The starting design is a nanobody that sits across the helices of its target, a WXG100 family type VII secretion target protein from Nocardioides. The structures and binding effects described here are all computed, not measured.

Target sequence: MTVNLTHDSMRRAIAALAKASHQLAEDSARADLRVTAFLDSGWSGVAAERFDEAWQEWKTAAEQVQDGLTSMSELVKAAHADLVHQDDESQRRLDSLAQRLVDRLG

Starting design: QVQLQESGGGLVQAGGSLRLSCAASGSSISSYRATWYRQAPGKQREWVATMITDINIHYASSVEGRFTLSRDNAKNTVYLQMNSLKPEDTAVYYCNLSRNGRGYWGQGTQVTVSS

A model of the two together, with the target as the first chain:
């Protein structure tokens, strides 16, 4: 039971991280289209330059978050694969012990 | 400064394939995030796909499984391989390269998918 809940939780975490990274990539791209169109609409001066700088900083941070979400998803995938391997080994050991016990009794 | 030139668009029948190219000059593409957008007649420009790194690529749900984003750093070119094309894919396709929040745009290439 506990091992099954861990597998399910890891699979859900992998999916959630991938979905979050994907959604941020899409939302960032859509927002950038709107912001760029706004900046190209003839708005100019110090306020427009400051907004453009703030927007560039936001995009840089969003790119870093996207990278982090992908890295976290890859780490959880690796941990999940290790857990699956350990579970398979444990089951094979239990099956072997059970067969040896049956052989001695029977 | 980075300059982009898209190519590879054209007329193709539904079910066909096209490979779009986005050739860059003035800087190596390896340091940039690459994004394709498209704009169909009468619609707002929409996101198609983004390559953040060679192993970190995202696609819009409408194209996933059919389109593949890749790049060739030696040719300084980003590619969008478009398979199983549908009339709904008809649009002008735009390439965007972005680094440190600054982006560069090409002028677009027309893709027309006939039924």
């Amino acid at each position: 039971m506990t091992v099954n809940l861990t597998h399910d939780s890891m699979r859900r975490a992998i999916a959630a991280l991938a979905k979050a990274s994907h959604q941020l990539a899409e939302d960032s791209a859509r927002a950038d289209l709107r912001v760029t169109a706004f900046l190209d609409s003839g708005w100019s001066g110090v306020a427009a330059e400051r907004f453009d700088e703030a927007w560039q900083e936001w995009k840089t941070a969003a790119e870093q978050v996207q990278d982090g979400l992908t890295s976290m998803s890859e780490l959880v995938k690796a941990a999940h694969a290790d857990l699956v391997h350990q579970d398979d080994e444990s089951q094979r050991r239990l099956d072997s012990l059970a067969q040896r016990l049956v052989d001695r009794l029977g | 400064q980075v300059q982009l030139q898209e190519s590879g668009g054209g007329l193709v029948q539904a079910g066909g394939s096209l490979r779009l190219s986005c050739a860059a000059s003035g800087s190596s593409i390896s340091s940039y995030r690459a994004t394709w957008y498209r704009q169909a007649p009468g619609k707002q420009r929409e996101w198609v796909a983004t390559m953040i790194t060679d192993i970190n690529i995202h696609y819009a749900s409408s194209v996933e499984g059919r389109f593949t984003l890749s790049r060739d750093n030696a040719k300084n070119t980003v590619y969008l391989q478009m398979n199983s094309l549908k009339p709904e894919d008809t649009a002008v396709y735009y390439c965007n390269l972005s680094r440190n929040g600054r982006g560069y745009w090409g002028q677009g290439t027309q893709v027309t998918v006939s039924s």

Residues are numbered sequentially along each chain, without an antibody numbering scheme. The binder's framework residues Tyr37, Arg45 and Trp47 cover target Glu26, Ala29 and Leu33. In its first binding loop, CDR1, Arg33 forms salt bridges with target Glu63 and Asp67. In CDR2, Ile52 and Asn56 meet target Gln66 and Thr70, while His58 rests against target Ser21, His22 and Ala25. In CDR3, the backbone of Gly101 hydrogen-bonds to target Lys59.

## Asn56 to glutamine

What does glutamine in place of Asn56 do in the binder's CDR2?

Result: The edit is expected to enhance affinity, and this variant becomes the working design. Glutamine keeps asparagine's packing and hydrogen bond with target Thr70 and adds a hydrogen bond to target Ser21. Its extra carbon probably lets the amide reach both.

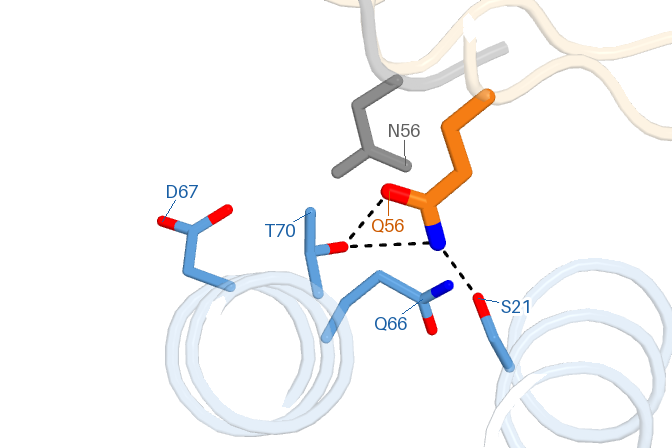
Glutamine (orange) in place of binder Asn56 (gray), with target Ser21, Gln66, Asp67 and Thr70 in blue. The close-ups each come from a single predicted structure, whose polar contacts are dashed; the description keeps to bonds found in a majority of the models.

## Gly101 to arginine

How does the binder fare with arginine in place of Gly101, in CDR3?

Result: Predicted affinity decreases sharply, so glycine stays. Its backbone hydrogen-bonds to target Lys59, whereas the variant cannot be placed reliably on the target. A long side chain may obstruct that close approach.

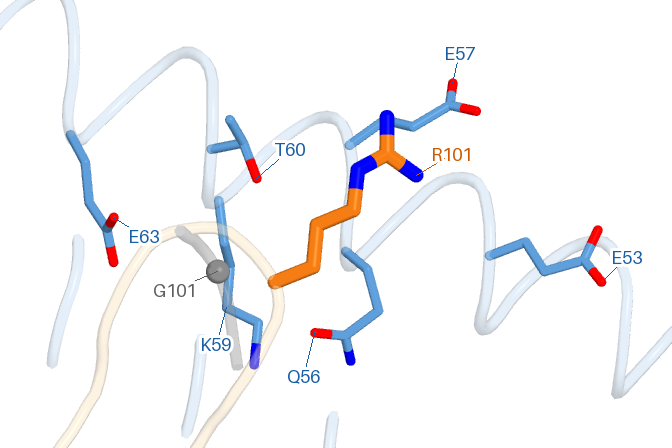
Arginine in place of binder Gly101, with target Gln56, Lys59, Thr60 and Glu63.

## Ile55 to threonine

What follows from putting the smaller, more polar threonine in place of Ile55 in CDR2?

Result: Predicted binding is essentially unchanged, and the edit is not kept. Neither side chain holds a steady contact with the target in this design, which may explain the indifference.

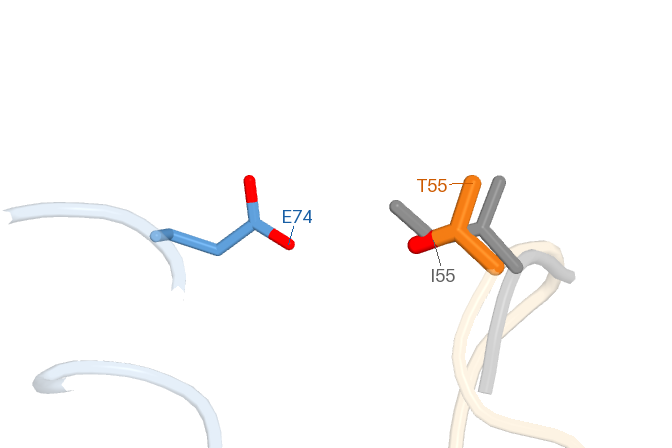
Threonine in place of binder Ile55, with target Glu74.

## Gly101 to threonine

What about threonine, compact and uncharged, in place of the binder's Gly101?

Result: This variant is far less likely to bind, by the model, and is dropped. Glycine's backbone bond to target Lys59 gives way to an uncertain binding position. Since threonine and arginine fare alike, the cause is probably crowding or lost backbone flexibility rather than charge.

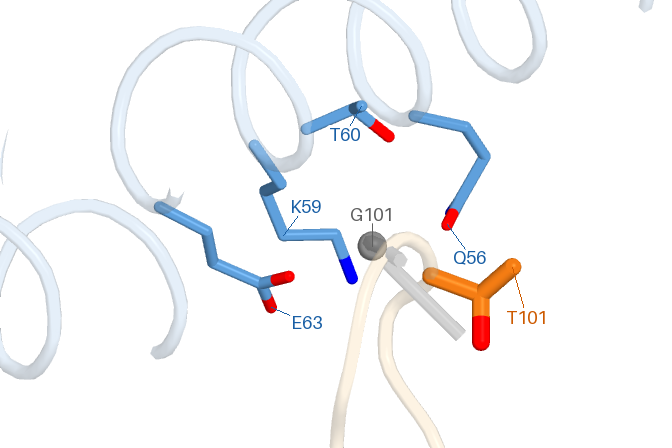
Threonine in place of binder Gly101, with target Gln56, Lys59, Thr60 and Glu63.

## Tyr59 to threonine

What happens when CDR2 has threonine in place of Tyr59?

Result: Expected affinity stays about the same, and the working design keeps tyrosine. Both residues only graze target His22, so the aromatic ring seems to contribute little at the interface.

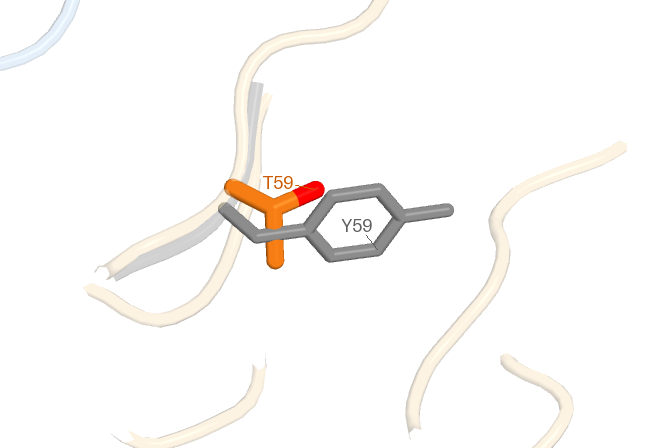
Threonine in place of binder Tyr59, with no target residue near enough to draw.

## Arg33 to histidine

How does histidine in place of Arg33, in CDR1, affect the design?

Result: It is predicted to strengthen binding and joins the working design. Before this edit, arginine only rests against target Glu63, without the salt bridges seen at the start. Histidine lies against target Glu63 and Gln66 and hydrogen-bonds to Asp67. The compact polar ring appears to fit this patch better, although binder Gln56 loses its hydrogen bond to target Thr70.

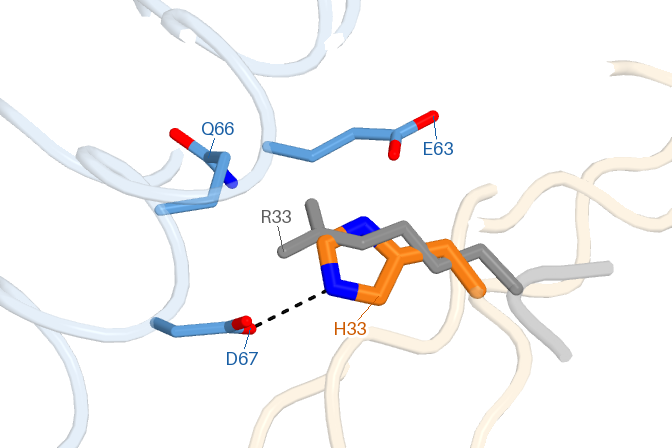
Histidine in place of binder Arg33, with target Glu63, Gln66 and Asp67.

## His58 to asparagine

What is the effect of asparagine in place of His58 in CDR2?

Result: The variant is expected to be a much weaker binder, so histidine remains. Its ring touches target Ser21, His22 and Ala25 and hydrogen-bonds to Ser21, while asparagine touches and bonds to His22 alone. The binder also shifts, and its Tyr37, Ile52 and Gly101 each lose a contact, suggesting that the ring helps seat the whole interface.

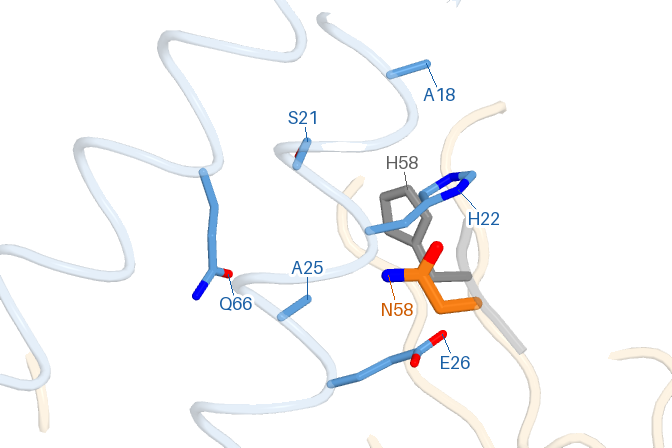
Asparagine in place of binder His58, with target Ser21, His22 and Ala25.

## Ser98 to arginine

What comes of arginine in place of Ser98 in CDR3?

Result: The edit is expected to reduce affinity and is set aside. Serine hydrogen-bonds to target Glu63. Arginine makes a salt bridge there and a hydrogen bond to target Gln56, but brings its positive charge close to target Lys59. Binder Asn100 and Gly101 also lose backbone bonds to target Thr60 and Lys59, and these costs seem to outweigh the gains.

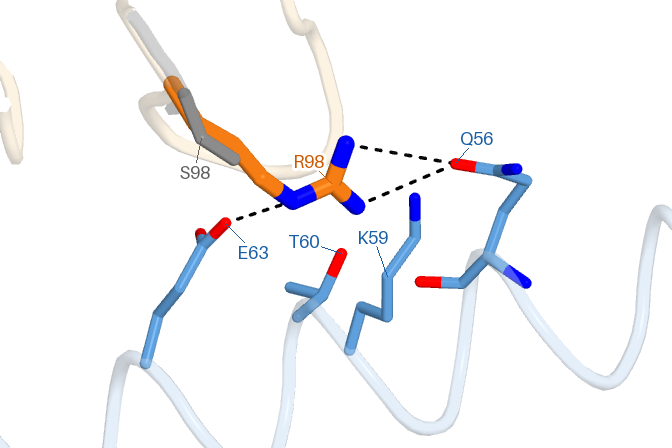
Arginine in place of binder Ser98, with target Gln56, Lys59, Thr60 and Glu63.

## Thr53 to serine

Does serine in place of Thr53, in CDR2, make a difference?

Result: Predicted affinity increases, and the edit is carried forward. Both residues merely brush target Thr70, so the effect looks indirect. Binder Thr50 now meets target Ala25, and binder Ile55 meets target Thr70. In exchange, binder Gln56 loses its bond to target Ser21, and binder His58 leaves target Ala25. Removing a methyl group may let the loop settle differently.

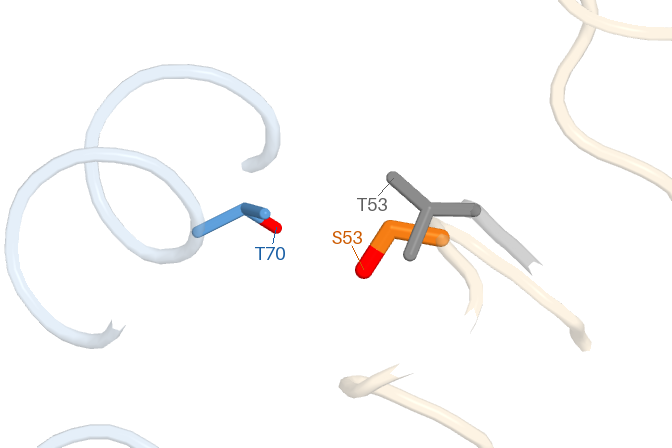
Serine in place of binder Thr53, with target Thr70.

## Gly101 to arginine, revisited

With His33 and Ser53 now in the binder, how does arginine in place of Gly101 fare?

Result: It is again predicted to weaken binding greatly, and glycine is retained. The glycine backbone now bonds to target Lys59, Thr60 and Glu63, while the variant finds no dependable placement. So snug a fit probably leaves no room for a side chain.

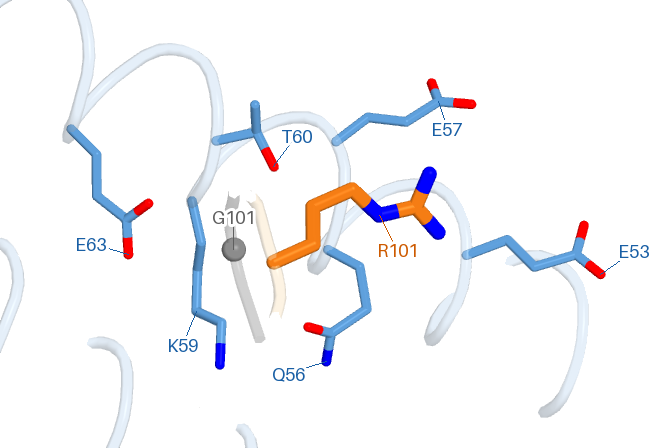
Arginine in place of binder Gly101, with target Gln56, Lys59, Thr60 and Glu63.

## Ile55 to methionine

What does methionine, another hydrophobic residue, do in place of the binder's Ile55?

Result: By the model, this variant is less likely to bind, and it is not adopted. Isoleucine now lies against target Thr70 and Glu74. Methionine makes no lasting contact and the binder sits differently, perhaps because a flexible chain fits this surface less well than a branched one.

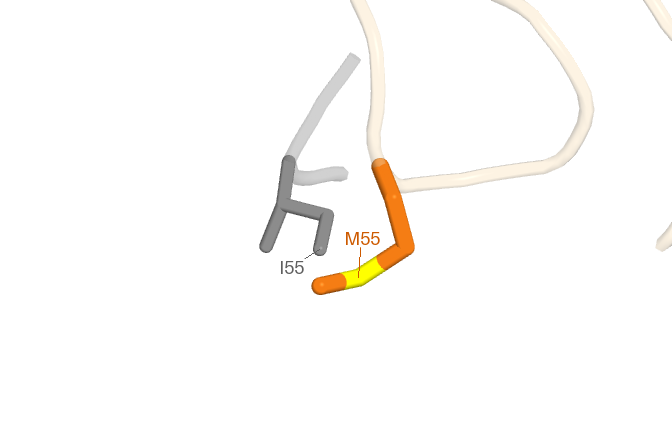
Methionine in place of binder Ile55, with no target residue near enough to draw.

## His58 to threonine

How does the binder respond to threonine in place of His58?

Result: Predicted affinity decreases steeply, so the working design stands. Threonine touches target His22 but lacks histidine's hydrogen bonds to target Ser21 and the His22 backbone. Binder Thr50 loses target Ala25, and new contacts from binder His33 and Ile52 apparently cannot compensate. Like asparagine, threonine may be too small to span the site.

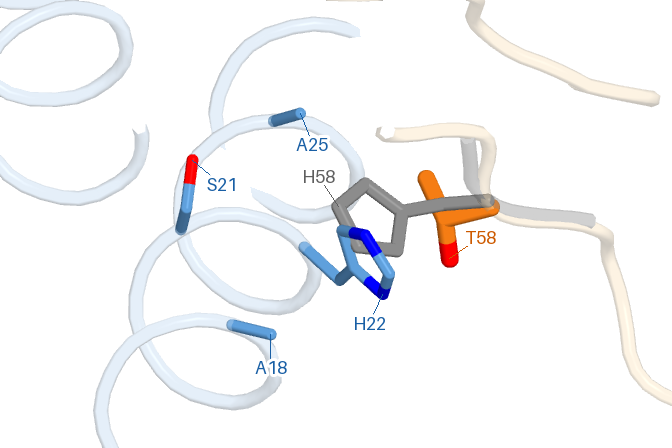
Threonine in place of binder His58, with target Ala18, Ser21, His22 and Ala25.

## Ser53 to tyrosine

What if the binder carries tyrosine in place of Ser53?

Result: A far weaker binder is expected, and serine stays. Where serine skims target Thr70, tyrosine hydrogen-bonds to target Asp52, with the binder in a different position. The large ring may not fit the earlier arrangement.

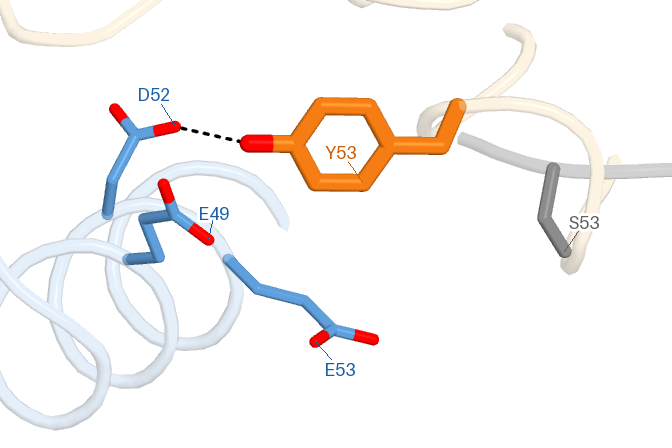
Tyrosine in place of binder Ser53, with target Glu49, Asp52 and Glu53.

## Ile55 to glutamine

How does the polar glutamine do in place of the binder's Ile55?

Result: This edit is expected to reduce affinity greatly and is discarded. Isoleucine's contacts with target Thr70 and Glu74 have no steady replacement, and binder Thr50 comes off target Ala25. A flexible amide seems a poor substitute for compact nonpolar packing.

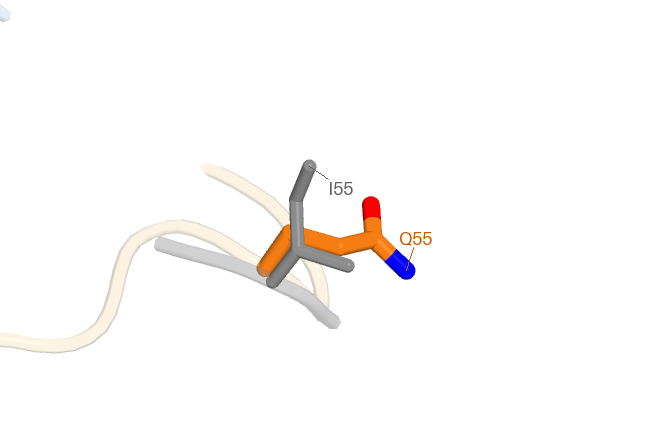
Glutamine in place of binder Ile55, with no target residue near enough to draw.

## Ser53 to lysine

What does a positive charge do, with lysine in place of the binder's Ser53?

Result: Lysine is predicted to weaken binding and is not kept. It trades serine's faint contact with target Thr70 for a salt bridge to target Glu53. That pairing comes with a different binder placement, which is apparently less favorable overall.

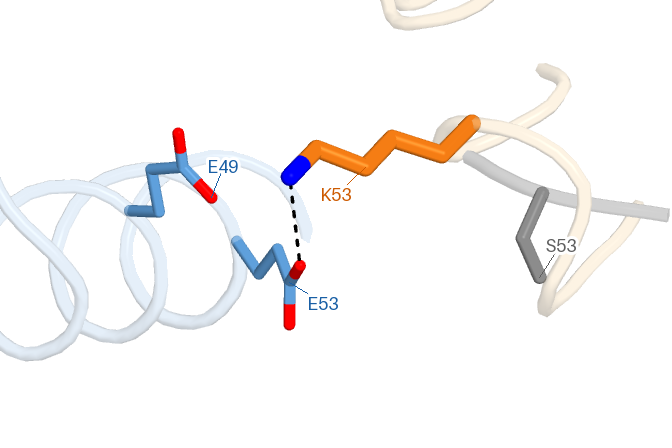
Lysine in place of binder Ser53, with target Glu49 and Glu53.

## Arg99 to histidine

What happens with histidine in place of Arg99 in CDR3?

Result: Modelled affinity decreases, so arginine remains. It only grazes target Glu63, and histidine has no stable contact, so the direct contacts explain little. Binder Gly101 does lose its backbone bond to target Thr60, hinting at an effect on loop shape.

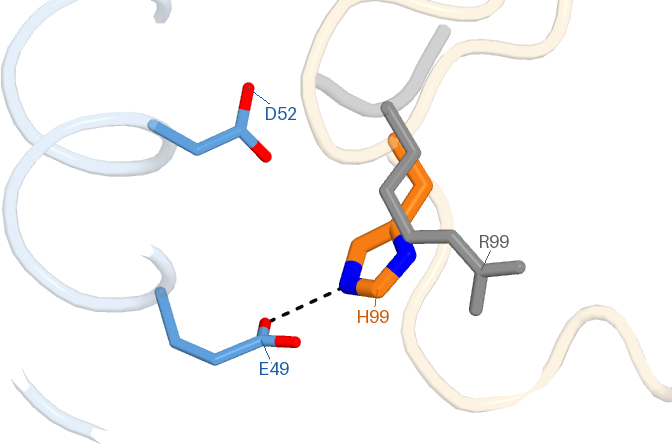
Histidine in place of binder Arg99, with target Glu49 and Asp52.

## Ser53 to arginine

How does arginine in place of the binder's Ser53 compare with the working design?

Result: The model makes it less likely to bind, and serine is kept. Like lysine, arginine leaves target Thr70 and forms a salt bridge with target Glu53 in an altered binding position. Every larger residue tried here fares worse than serine, which points to size as the constraint.

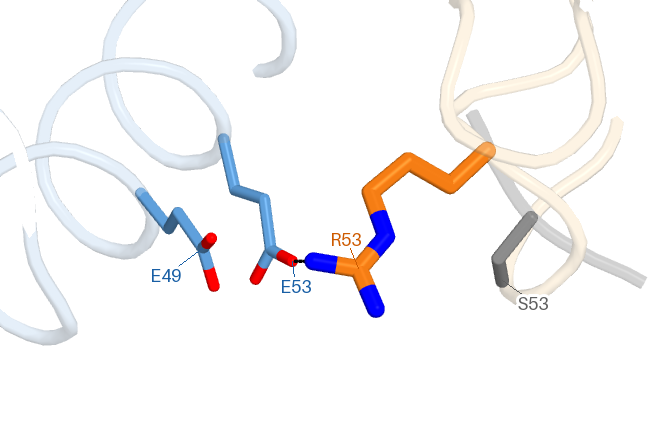
Arginine in place of binder Ser53, with target Glu49 and Glu53.

## Ile55 to glycine

What is the effect of glycine in place of the binder's Ile55?

Result: Binding is predicted to weaken markedly, and the edit is dropped. Without a side chain, the contacts with target Thr70 and Glu74 disappear and the binder repositions. Isoleucine appears to help hold this design in place, though added loop flexibility could also matter.

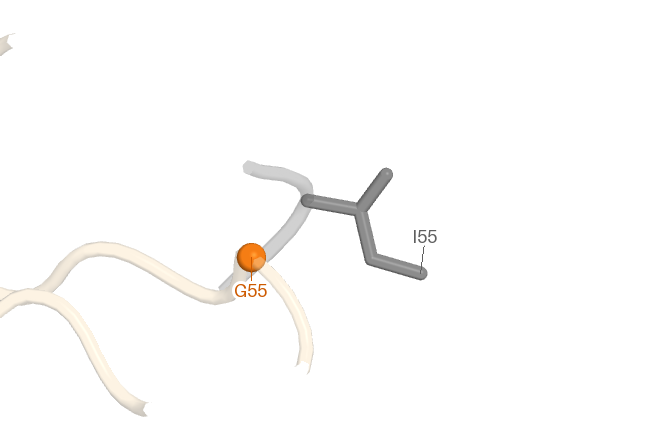
Glycine in place of binder Ile55, with no target residue near enough to draw.

## Ser98 to tyrosine

What does tyrosine in place of Ser98 do in CDR3?

Result: The variant is expected to be a much weaker binder and is not taken up. Serine hydrogen-bonds to target Glu63, whereas tyrosine leaves the binder's position unresolved. As with arginine, bulk here may disturb the neighboring backbone bonds.

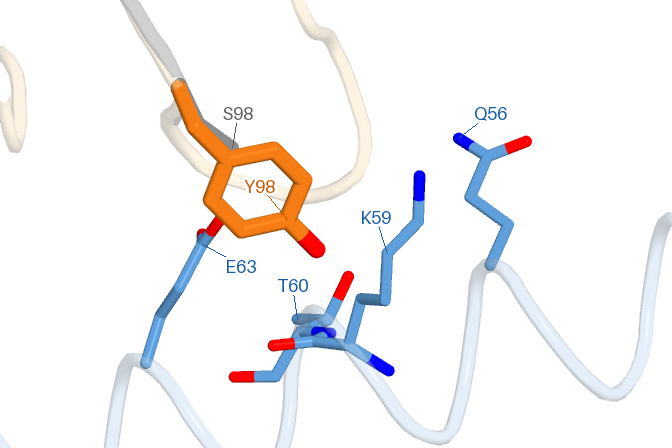
Tyrosine in place of binder Ser98, with target Gln56, Lys59, Thr60 and Glu63.

## What this target wants

The best design overall has histidine in place of Arg33, serine in place of Thr53 and glutamine in place of Asn56. It is expected to be a much stronger binder than the starting design, with moderate confidence in the predicted interface.

Final design: QVQLQESGGGLVQAGGSLRLSCAASGSSISSYHATWYRQAPGKQREWVATMISDIQIHYASSVEGRFTLSRDNAKNTVYLQMNSLKPEDTAVYYCNLSRNGRGYWGQGTQVTVSS

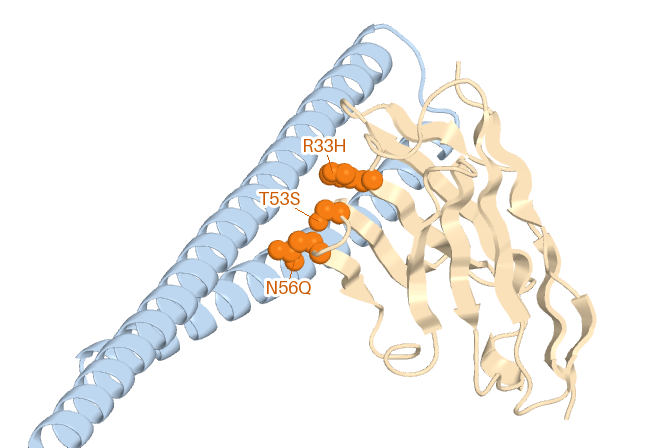
The final complex, with the target in pale blue, the binder in pale orange and the side chains that differ from the start as orange spheres.

The predictions favor a CDR3 that lays its backbone against the target. Binder Asn100 and Gly101 together hydrogen-bond to target Lys59, Thr60 and Glu63, and the small Ser98 adds a bond to Glu63. They also favor two binder histidines: His33 against target Glu63, Gln66 and Asp67, and His58 against target Ser21 and His22.

In CDR2, the model prefers a small serine at 53, a branched hydrophobic isoleucine at 55 once it reaches target Thr70 and Glu74, and glutamine over asparagine at 56, also against Thr70. Binder Thr50 and Ile52 meet target Ala25 and Gln66, while framework Tyr37, Arg45 and Trp47 cover the target from His22 to Leu33, though no variant tests these five.

The predictions argue against giving binder position 101 a side chain, shrinking His58, replacing Arg99 with histidine, or adding bulk at 53 or 98. Even a new salt bridge is disfavored when it comes with a displaced binder or lost backbone hydrogen bonds.